# Design review: a minibinder against Regulator of sigma D

Target, Regulator of sigma D: MLDNCRNARERWGGVSELIDRWLKERQELLVHYCDLSGTTDYSQTEALRTKFIKLCEVLVDYVSAGHFEIYEQLVQEAREFNDGGLELAAKLYPKIEQTTETALNFNDRLNGQSLTESEVRDLFQQLSELGETLESRFEMEDFLIEHLHNAHADKVMSSA

Starting binder: SKFQKLFFELKKFLENRDTKENNKKIREALNIIFEAERKGDLTHEEVLEKMKEVLGEEFLKYVN

Predicted complex (target, then binder):
């Protein structure tokens, strides 16, 4: 009885910590994105390729943690509270998955070879499109976090 | 990008901020830049002013 209320509070806190770590990874991703997007000299193709590879490493880690850690926890919480969260997730997750495909397709453009200056310019055009896609994804993720997790804070705290 | 300087300044801001406190503000600032790039309707100074309104006076420390 009381153990179930305390256990729900502890589970909620554990998910909050997981989300906090994930959002720190999002900020790391955005630091790398902004570093590339602020580039004015496209002639340093080897240094830029290294930066694109690092961006993609963090990007793949971020989207993977979403699909395999965060979204699973949010769905479980939505089932427990039964307050419309499952319907919201069903609406947004297919859209989020399309943005994952965009991210993976961007990563695939880095084929492990050197880059010509022309190929670097093409990557920067794709980088702009990736950025718009990521911002749209983050908006949907933040909406899910707010409605599937943060909205439950009062219920779990009041039952302690 | 037309707003390369703003991205550099935003990078500096991000490197010096606690994520927990600023996540929503950072996302809003990025949306301002991306919308301006898509629509082409704002100058650099107009975008900077909008970013200042969202990120606060602290952002100006990183503006050249």
């Amino acid at each position: 009885m009381l153990d179930n209320c305390r256990n729900a509070r502890e589970r909620w806190g554990g998910v909050s910590e997981l989300i906090d770590r994930w959002l720190k990874e999002r900020q790391e991703l955005l630091v790398h994105y902004c570093d590339l997007s602020g580039t004015t000299d496209y002639s340093q193709t080897e240094a830029l390729r290294t930066k694109f590879i690092k961006l993609c490493e963090v990007l793949v880690d971020y989207v993977s943690a979403g699909h395999f850690e965060i979204y699973e926890q949010l769905v479980q919480e939505a089932r427990e509270f039964n307050d419309g969260g499952l319907e919201l997730a069903a609406k947004l997750y297919p859209k989020i998955e399309q943005t994952t495909e965009t991210a993976l397709n961007f990563n695939d453009r880095l084929n492990g070879q050197s880059l010509t200056e022309s190929e670097v310019r093409d990557l920067f055009q794709q980088l702009s499109e990736l950025g718009e896609t990521l911002e749209s994804r983050f908006e949907m993720e933040d909406f899910l976090i707010e409605h599937l997790h943060n909205a439950h804070a009062d219920k779990v705290m009041s039952s302690a | 990008s037309k707003f390369q300087k703003l991205f550099f300044e935003l990078k500096k801001f991000l490197e010096n901020r606690d994520t927990k406190e600023n996540n929503k503000k950072i996302r809003e600032a990025l949306n301002i830049i991306f919308e301006a790039e898509r629509k082409g309707d704002l100058t650099h100074e107009e975008v900077l002013e909008k970013m200042k309104e969202v990120l606060g006076e602290e952002f100006l420390k990183y503006v050249n």

All structures and outcomes here are computed rather than measured, with each effect judged by comparing predicted interfaces.

## Trial 1: L14I

L14I is predicted to render the binder stickier toward the target, and the variant becomes the template, the best design so far on which changes are made. In the binder's first helix, L14 rests against target L30 and V31 while its backbone hydrogen-bonds to target Q27. Isoleucine keeps that bond and the V31 contact but leans on Q27 instead of L30. Branching closer to the backbone may suit this patch.

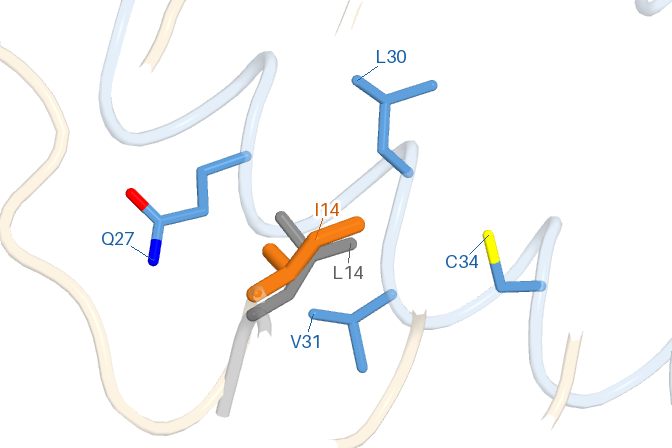
L14I beside target Q27, L30 and V31, with the old side chain gray, the new one orange and target residues blue. Only one of the repeated predictions is pictured each time, with dashes for its possible hydrogen bonds; a bond that most other predictions lack is treated as absent in the text.

## Trial 2: I14R

The I14R variant's affinity is estimated to be far lower than the template's. I14 lies against target Q27 and V31, whereas arginine leaves the binder without a reliable placement. A long, charged side chain probably fits poorly on this partly hydrophobic surface.

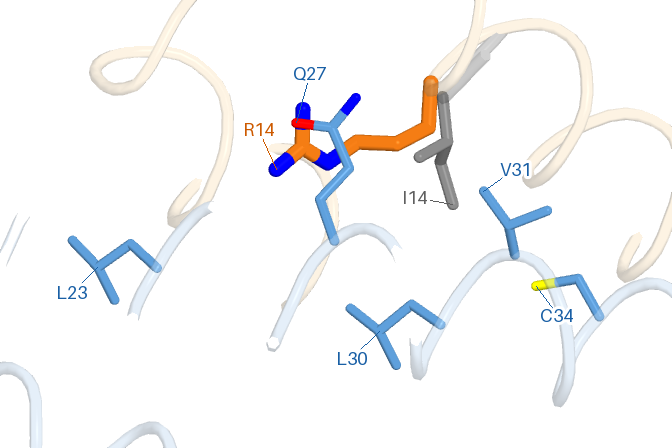
I14R laid onto the earlier design's pose, near target Q27, L30 and V31.

## Trial 3: R38V

R38V weakens predicted affinity. R38, in the binder's second helix, only grazes target E132, and valine does the same, so the contacts do not explain the loss. Removing a positive charge near that glutamate may contribute.

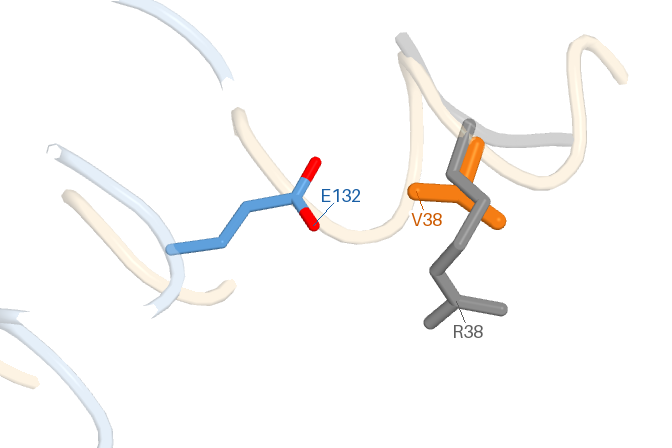
R38V beside target E132.

## Trial 4: K11F

K11F is a large predicted setback. In the first helix, K11 lies across target V31, C34 and D35 and forms a salt bridge with D35. The phenylalanine variant has no dependable bound structure. Lysine offers a flexible hydrocarbon stem and a charged tip, a combination that a rigid, neutral ring presumably cannot replace.

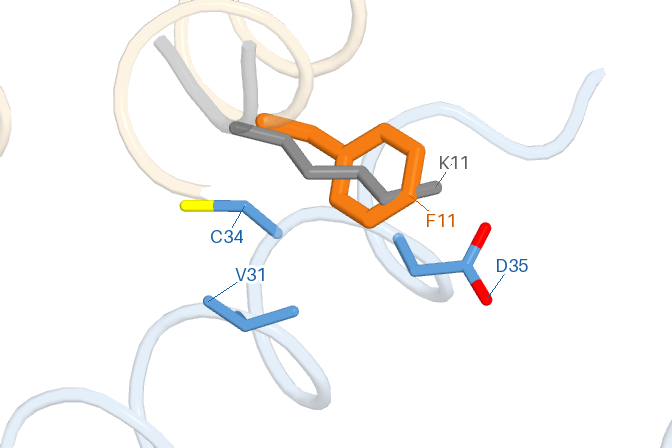
K11F with target V31, C34 and D35.

## Trial 5: Q4E

The Q4E variant shows poorer modelled binding. Early in the first helix, Q4 meets a target loop, touching G38 and T40 and hydrogen-bonding to Y42 and the T39 backbone. Glutamate keeps the packing but loses the bonds, and the backbone hydrogen bond between binder R17 and target Q27 also disappears. The loop may need glutamine's neutral amide, which can donate hydrogen bonds as well as accept them.

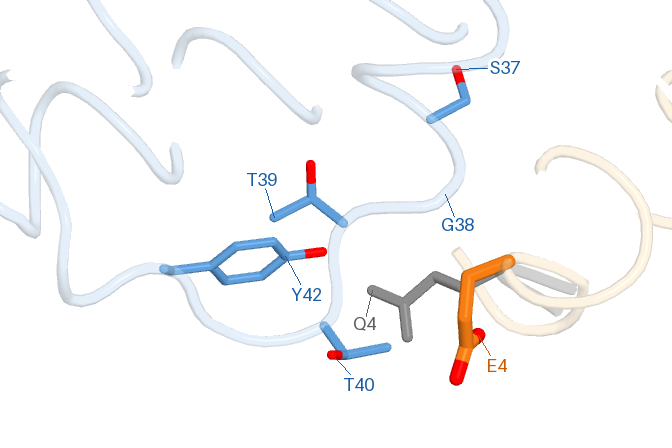
Q4E with target G38, T39, T40 and Y42.

## Trial 6: R38K

R38K leaves the binder about as sticky as before in the prediction, so the template keeps R38. Lysine sits against target E132, which arginine only brushes. Alongside the valine result, this suggests that positive charge matters more here than the exact contact.

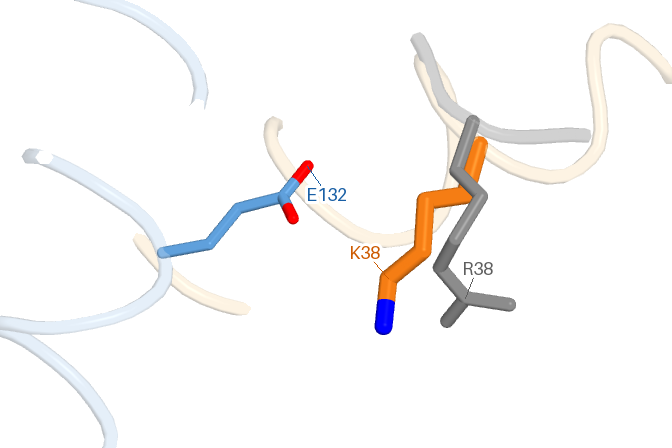
R38K beside target E132.

## Trial 7: N23S

The N23S variant's estimated affinity falls far below the template's. From the second helix, N23 hydrogen-bonds to target R26 and D142, while serine retains only the R26 bond. Its shorter reach may make these partners harder to engage well.

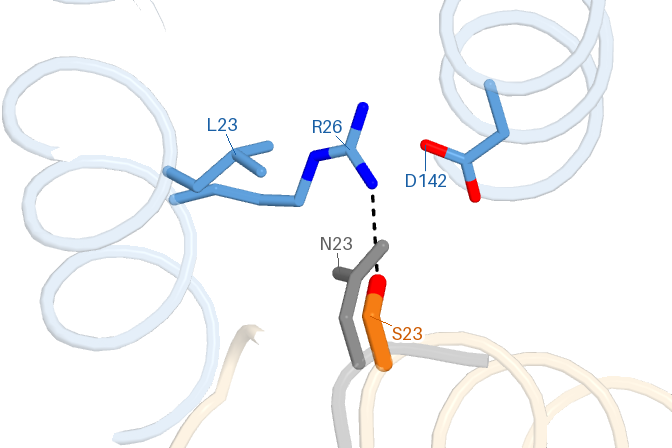
N23S with target L23, R26 and D142.

## Trial 8: N31R

N31R leaves predicted affinity essentially as is and is not carried forward. N31, in the second helix, touches target E135. Arginine keeps that contact and adds salt bridges to target E135 and E139, while binder T19 gains a backbone hydrogen bond to target Q27. The cost of ordering and desolvating a long, charged side chain may offset these additions.

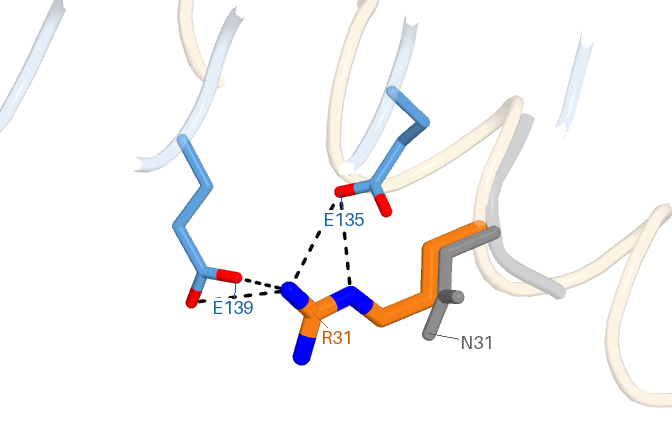
N31R with target E135 and E139.

## Trial 9: F7L

F7L comes out as a major computed setback. The F7 ring, on the first helix, covers target Y33, C34 and S37, and with leucine the binding arrangement becomes uncertain. Hydrophobicity alone seems insufficient, so the ring's breadth and flat shape probably matter.

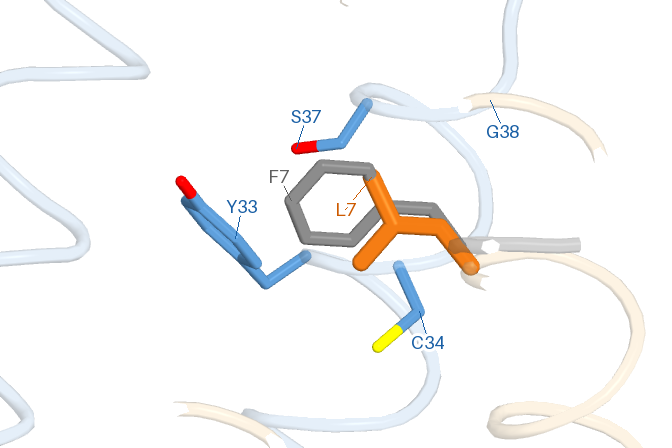
F7L with target Y33, C34 and S37.

## Trial 10: Q4F

The Q4F variant shows poorer predicted binding. Phenylalanine still touches target G38 and T40 but cannot make glutamine's hydrogen bonds to target Y42 and the T39 backbone. As with glutamate, filling the space beside the loop appears to be no substitute for bonding to it.

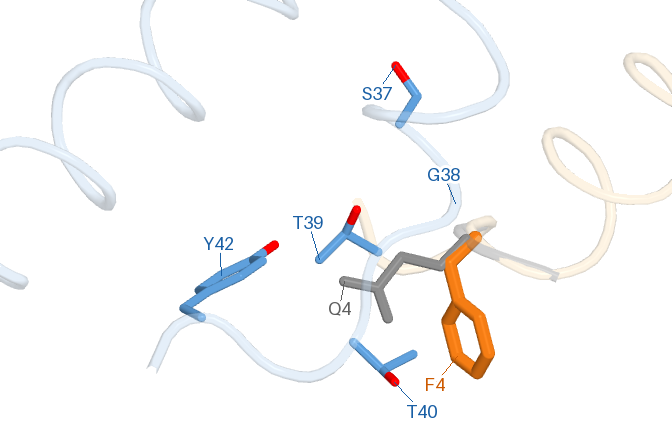
Q4F with target G38, T39, T40 and Y42.

## Trial 11: K11Y

K11Y is expected to render the binder far less sticky. Lysine's contacts with target V31, C34 and D35 give way to a complex too uncertain to interpret. Tyrosine adds a hydroxyl to the ring tried earlier but still offers D35 no positive partner. Either the lost charge or the aromatic bulk could be responsible.

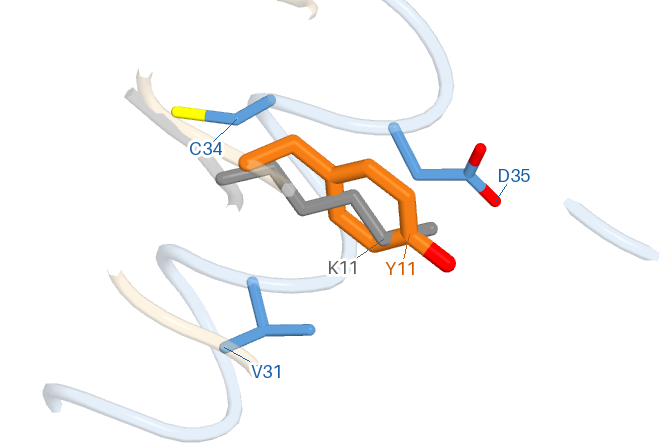
K11Y with target V31, C34 and D35.

## Trial 12: Q4L

Affinity for the Q4L variant is estimated to be much lower than for the template. Leucine lacks the amide that ties Q4 to target T39 and Y42, and no trustworthy binding mode emerges. This fits a need for hydrogen bonding at the loop, though it does not explain why leucine costs more than glutamate or phenylalanine.

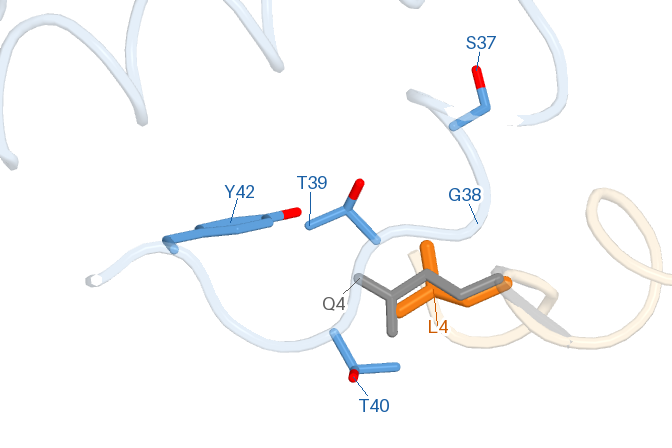
Q4L with target G38, T39, T40 and Y42.

## Trial 13: T19I

T19I greatly improves predicted affinity and joins L14I in the template. At the start of the second helix, T19 touches target L23 and hydrogen-bonds to target Q27. Isoleucine gives up that bond and nestles against target L23, K24 and Q27. Covering the leucine and the hydrocarbon stems of its neighbors is plausibly worth more than the polar contact.

Elsewhere, binder Q4 gains packing against target T39, and binder R27 trades packing against target E135 for D142.

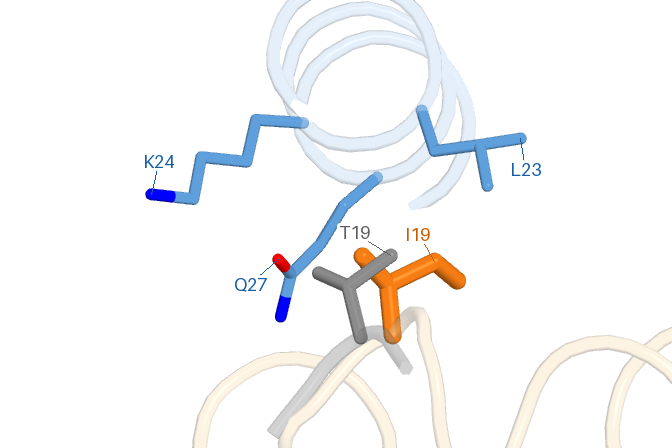
T19I with target L23, K24 and Q27.

## Trial 14: I14L

I14L is a large setback in the prediction, so I14 stays. Leucine keeps the backbone bond to target Q27 and the contact with target V31, and again reaches target L30. Meanwhile, binder I19 loses target K24 and picks up R26. The result agrees with trial 1 and suggests that how this residue seats the binder matters more than how much it touches.

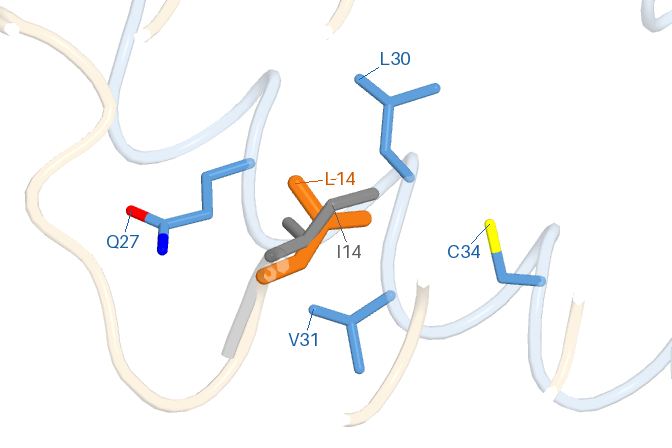
I14L with target Q27, L30 and V31.

## Trial 15: N23S

On the template carrying I19, the N23S variant again shows much poorer modelled binding. This time serine keeps the hydrogen bonds to target R26 and D142, so a missing D142 bond cannot explain both results. Binder I19 instead loses target K24, and binder L30 parts from target L30. The shorter side chain may satisfy its partners only at the expense of nearby packing.

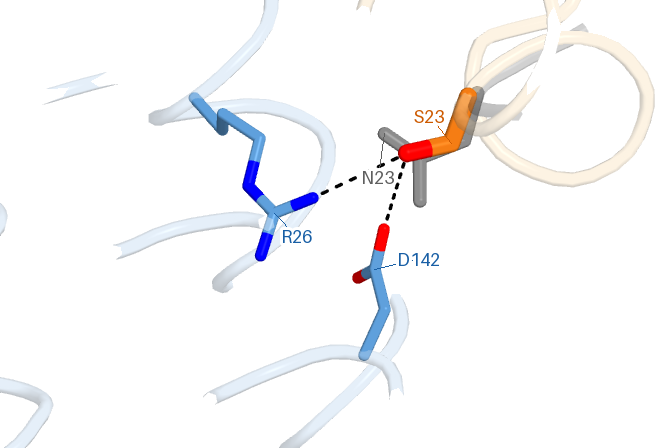
N23S with target R26 and D142.

## Trial 16: L30R

L30R is predicted to make the binder much less sticky. Binder L30, in the second helix, makes a hydrophobic contact with the target's own L30, and the arginine variant cannot be placed with any certainty. Forcing a larger, charged group into this nonpolar contact is the likely problem.

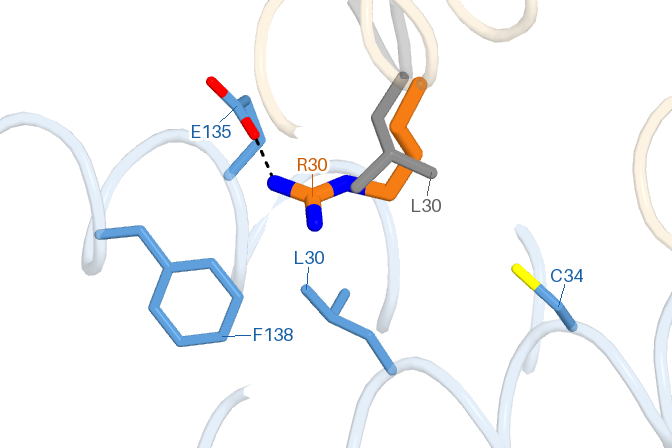
Binder change L30R with target L30, C34, E135 and F138.

## Trial 17: N31K

The N31K variant's affinity is estimated to be higher than the template's, and the change is carried forward. In this template N31 only skims target E135, whereas lysine settles against it. Binder F7 also regains target Y33, and binder R27 regains target E135.

A positive charge plausibly suits this acidic patch, but lysine forms no salt bridge, and arginine formed them without benefit in trial 8. Fit may be the difference, although the two changes were made on different templates.

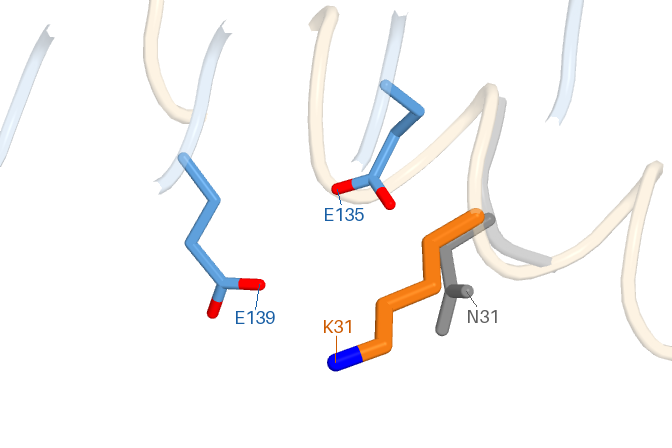
N31K with target E135 and E139.

## Trial 18: F8M

F8M is a neutral change in the prediction, and the template keeps F8. This first-helix phenylalanine makes only glancing contact with target C34 and G38, while methionine rests against G38. The position appears peripheral enough to accept either side chain.

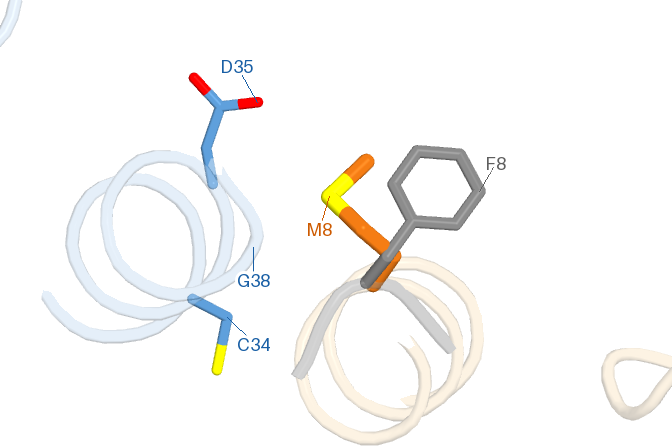
F8M with target C34, D35 and G38.

## Trial 19: I14H

The I14H variant shows far poorer predicted binding and is set aside. I14 touches target V31 and bonds through its backbone to target Q27, while histidine yields no well-defined complex. Together with arginine and leucine, this points to a preference for a compact, nonpolar side chain branched near the backbone.

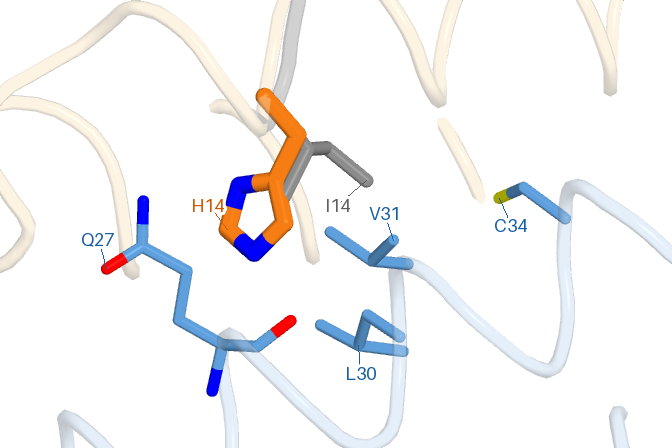
I14H with target Q27, L30 and V31.

## The best design

The best design carries L14I/T19I/N31K and is predicted to bind far better than the start, with a confidently modelled interface.

Final binder: SKFQKLFFELKKFIENRDIKENNKKIREALKIIFEAERKGDLTHEEVLEKMKEVLGEEFLKYVN

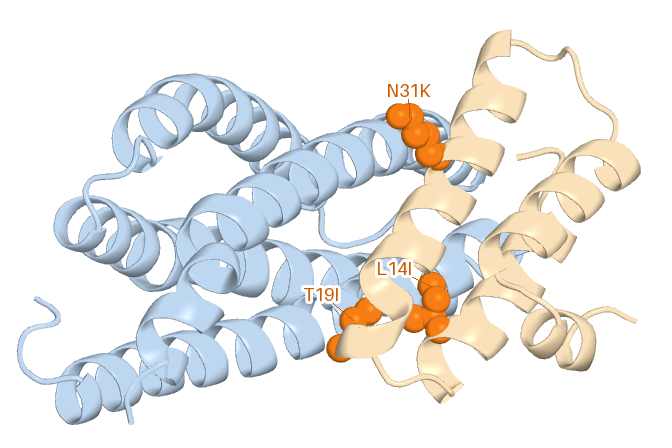
The whole final complex, with the target pale blue, the binder pale orange and the L14I/T19I/N31K side chains as orange spheres.

## What this target wants from a binder

On the binder's first helix, the predictions favor an amide at Q4 to hydrogen-bond with target T39 and Y42, and an aromatic ring at F7 over target Y33, C34 and S37. They also favor K11 paired with target D35, and isoleucine at position 14 against target V31.

On the second helix, they favor hydrophobic I19 against target L23, K24 and Q27, N23 linking target R26 and D142, and leucine at position 30 against target L30. Positive side chains at binder positions 31 and 38 face target E135 and E132, with lysine favored at 31 and either lysine or arginine at 38. Binder R27 forms a salt bridge with target D142, and binder L10 and F34 add packing, but these positions remain untested.

The predictions argue against aromatic residues at binder position 11, leucine at 7 or 14, arginine or histidine at 14, serine at 23, arginine at 30, valine at 38, and acidic or nonpolar replacements for Q4. Extra contacts alone are a poor guide, since both added salt bridges and added packing appear in variants with no gain in predicted affinity.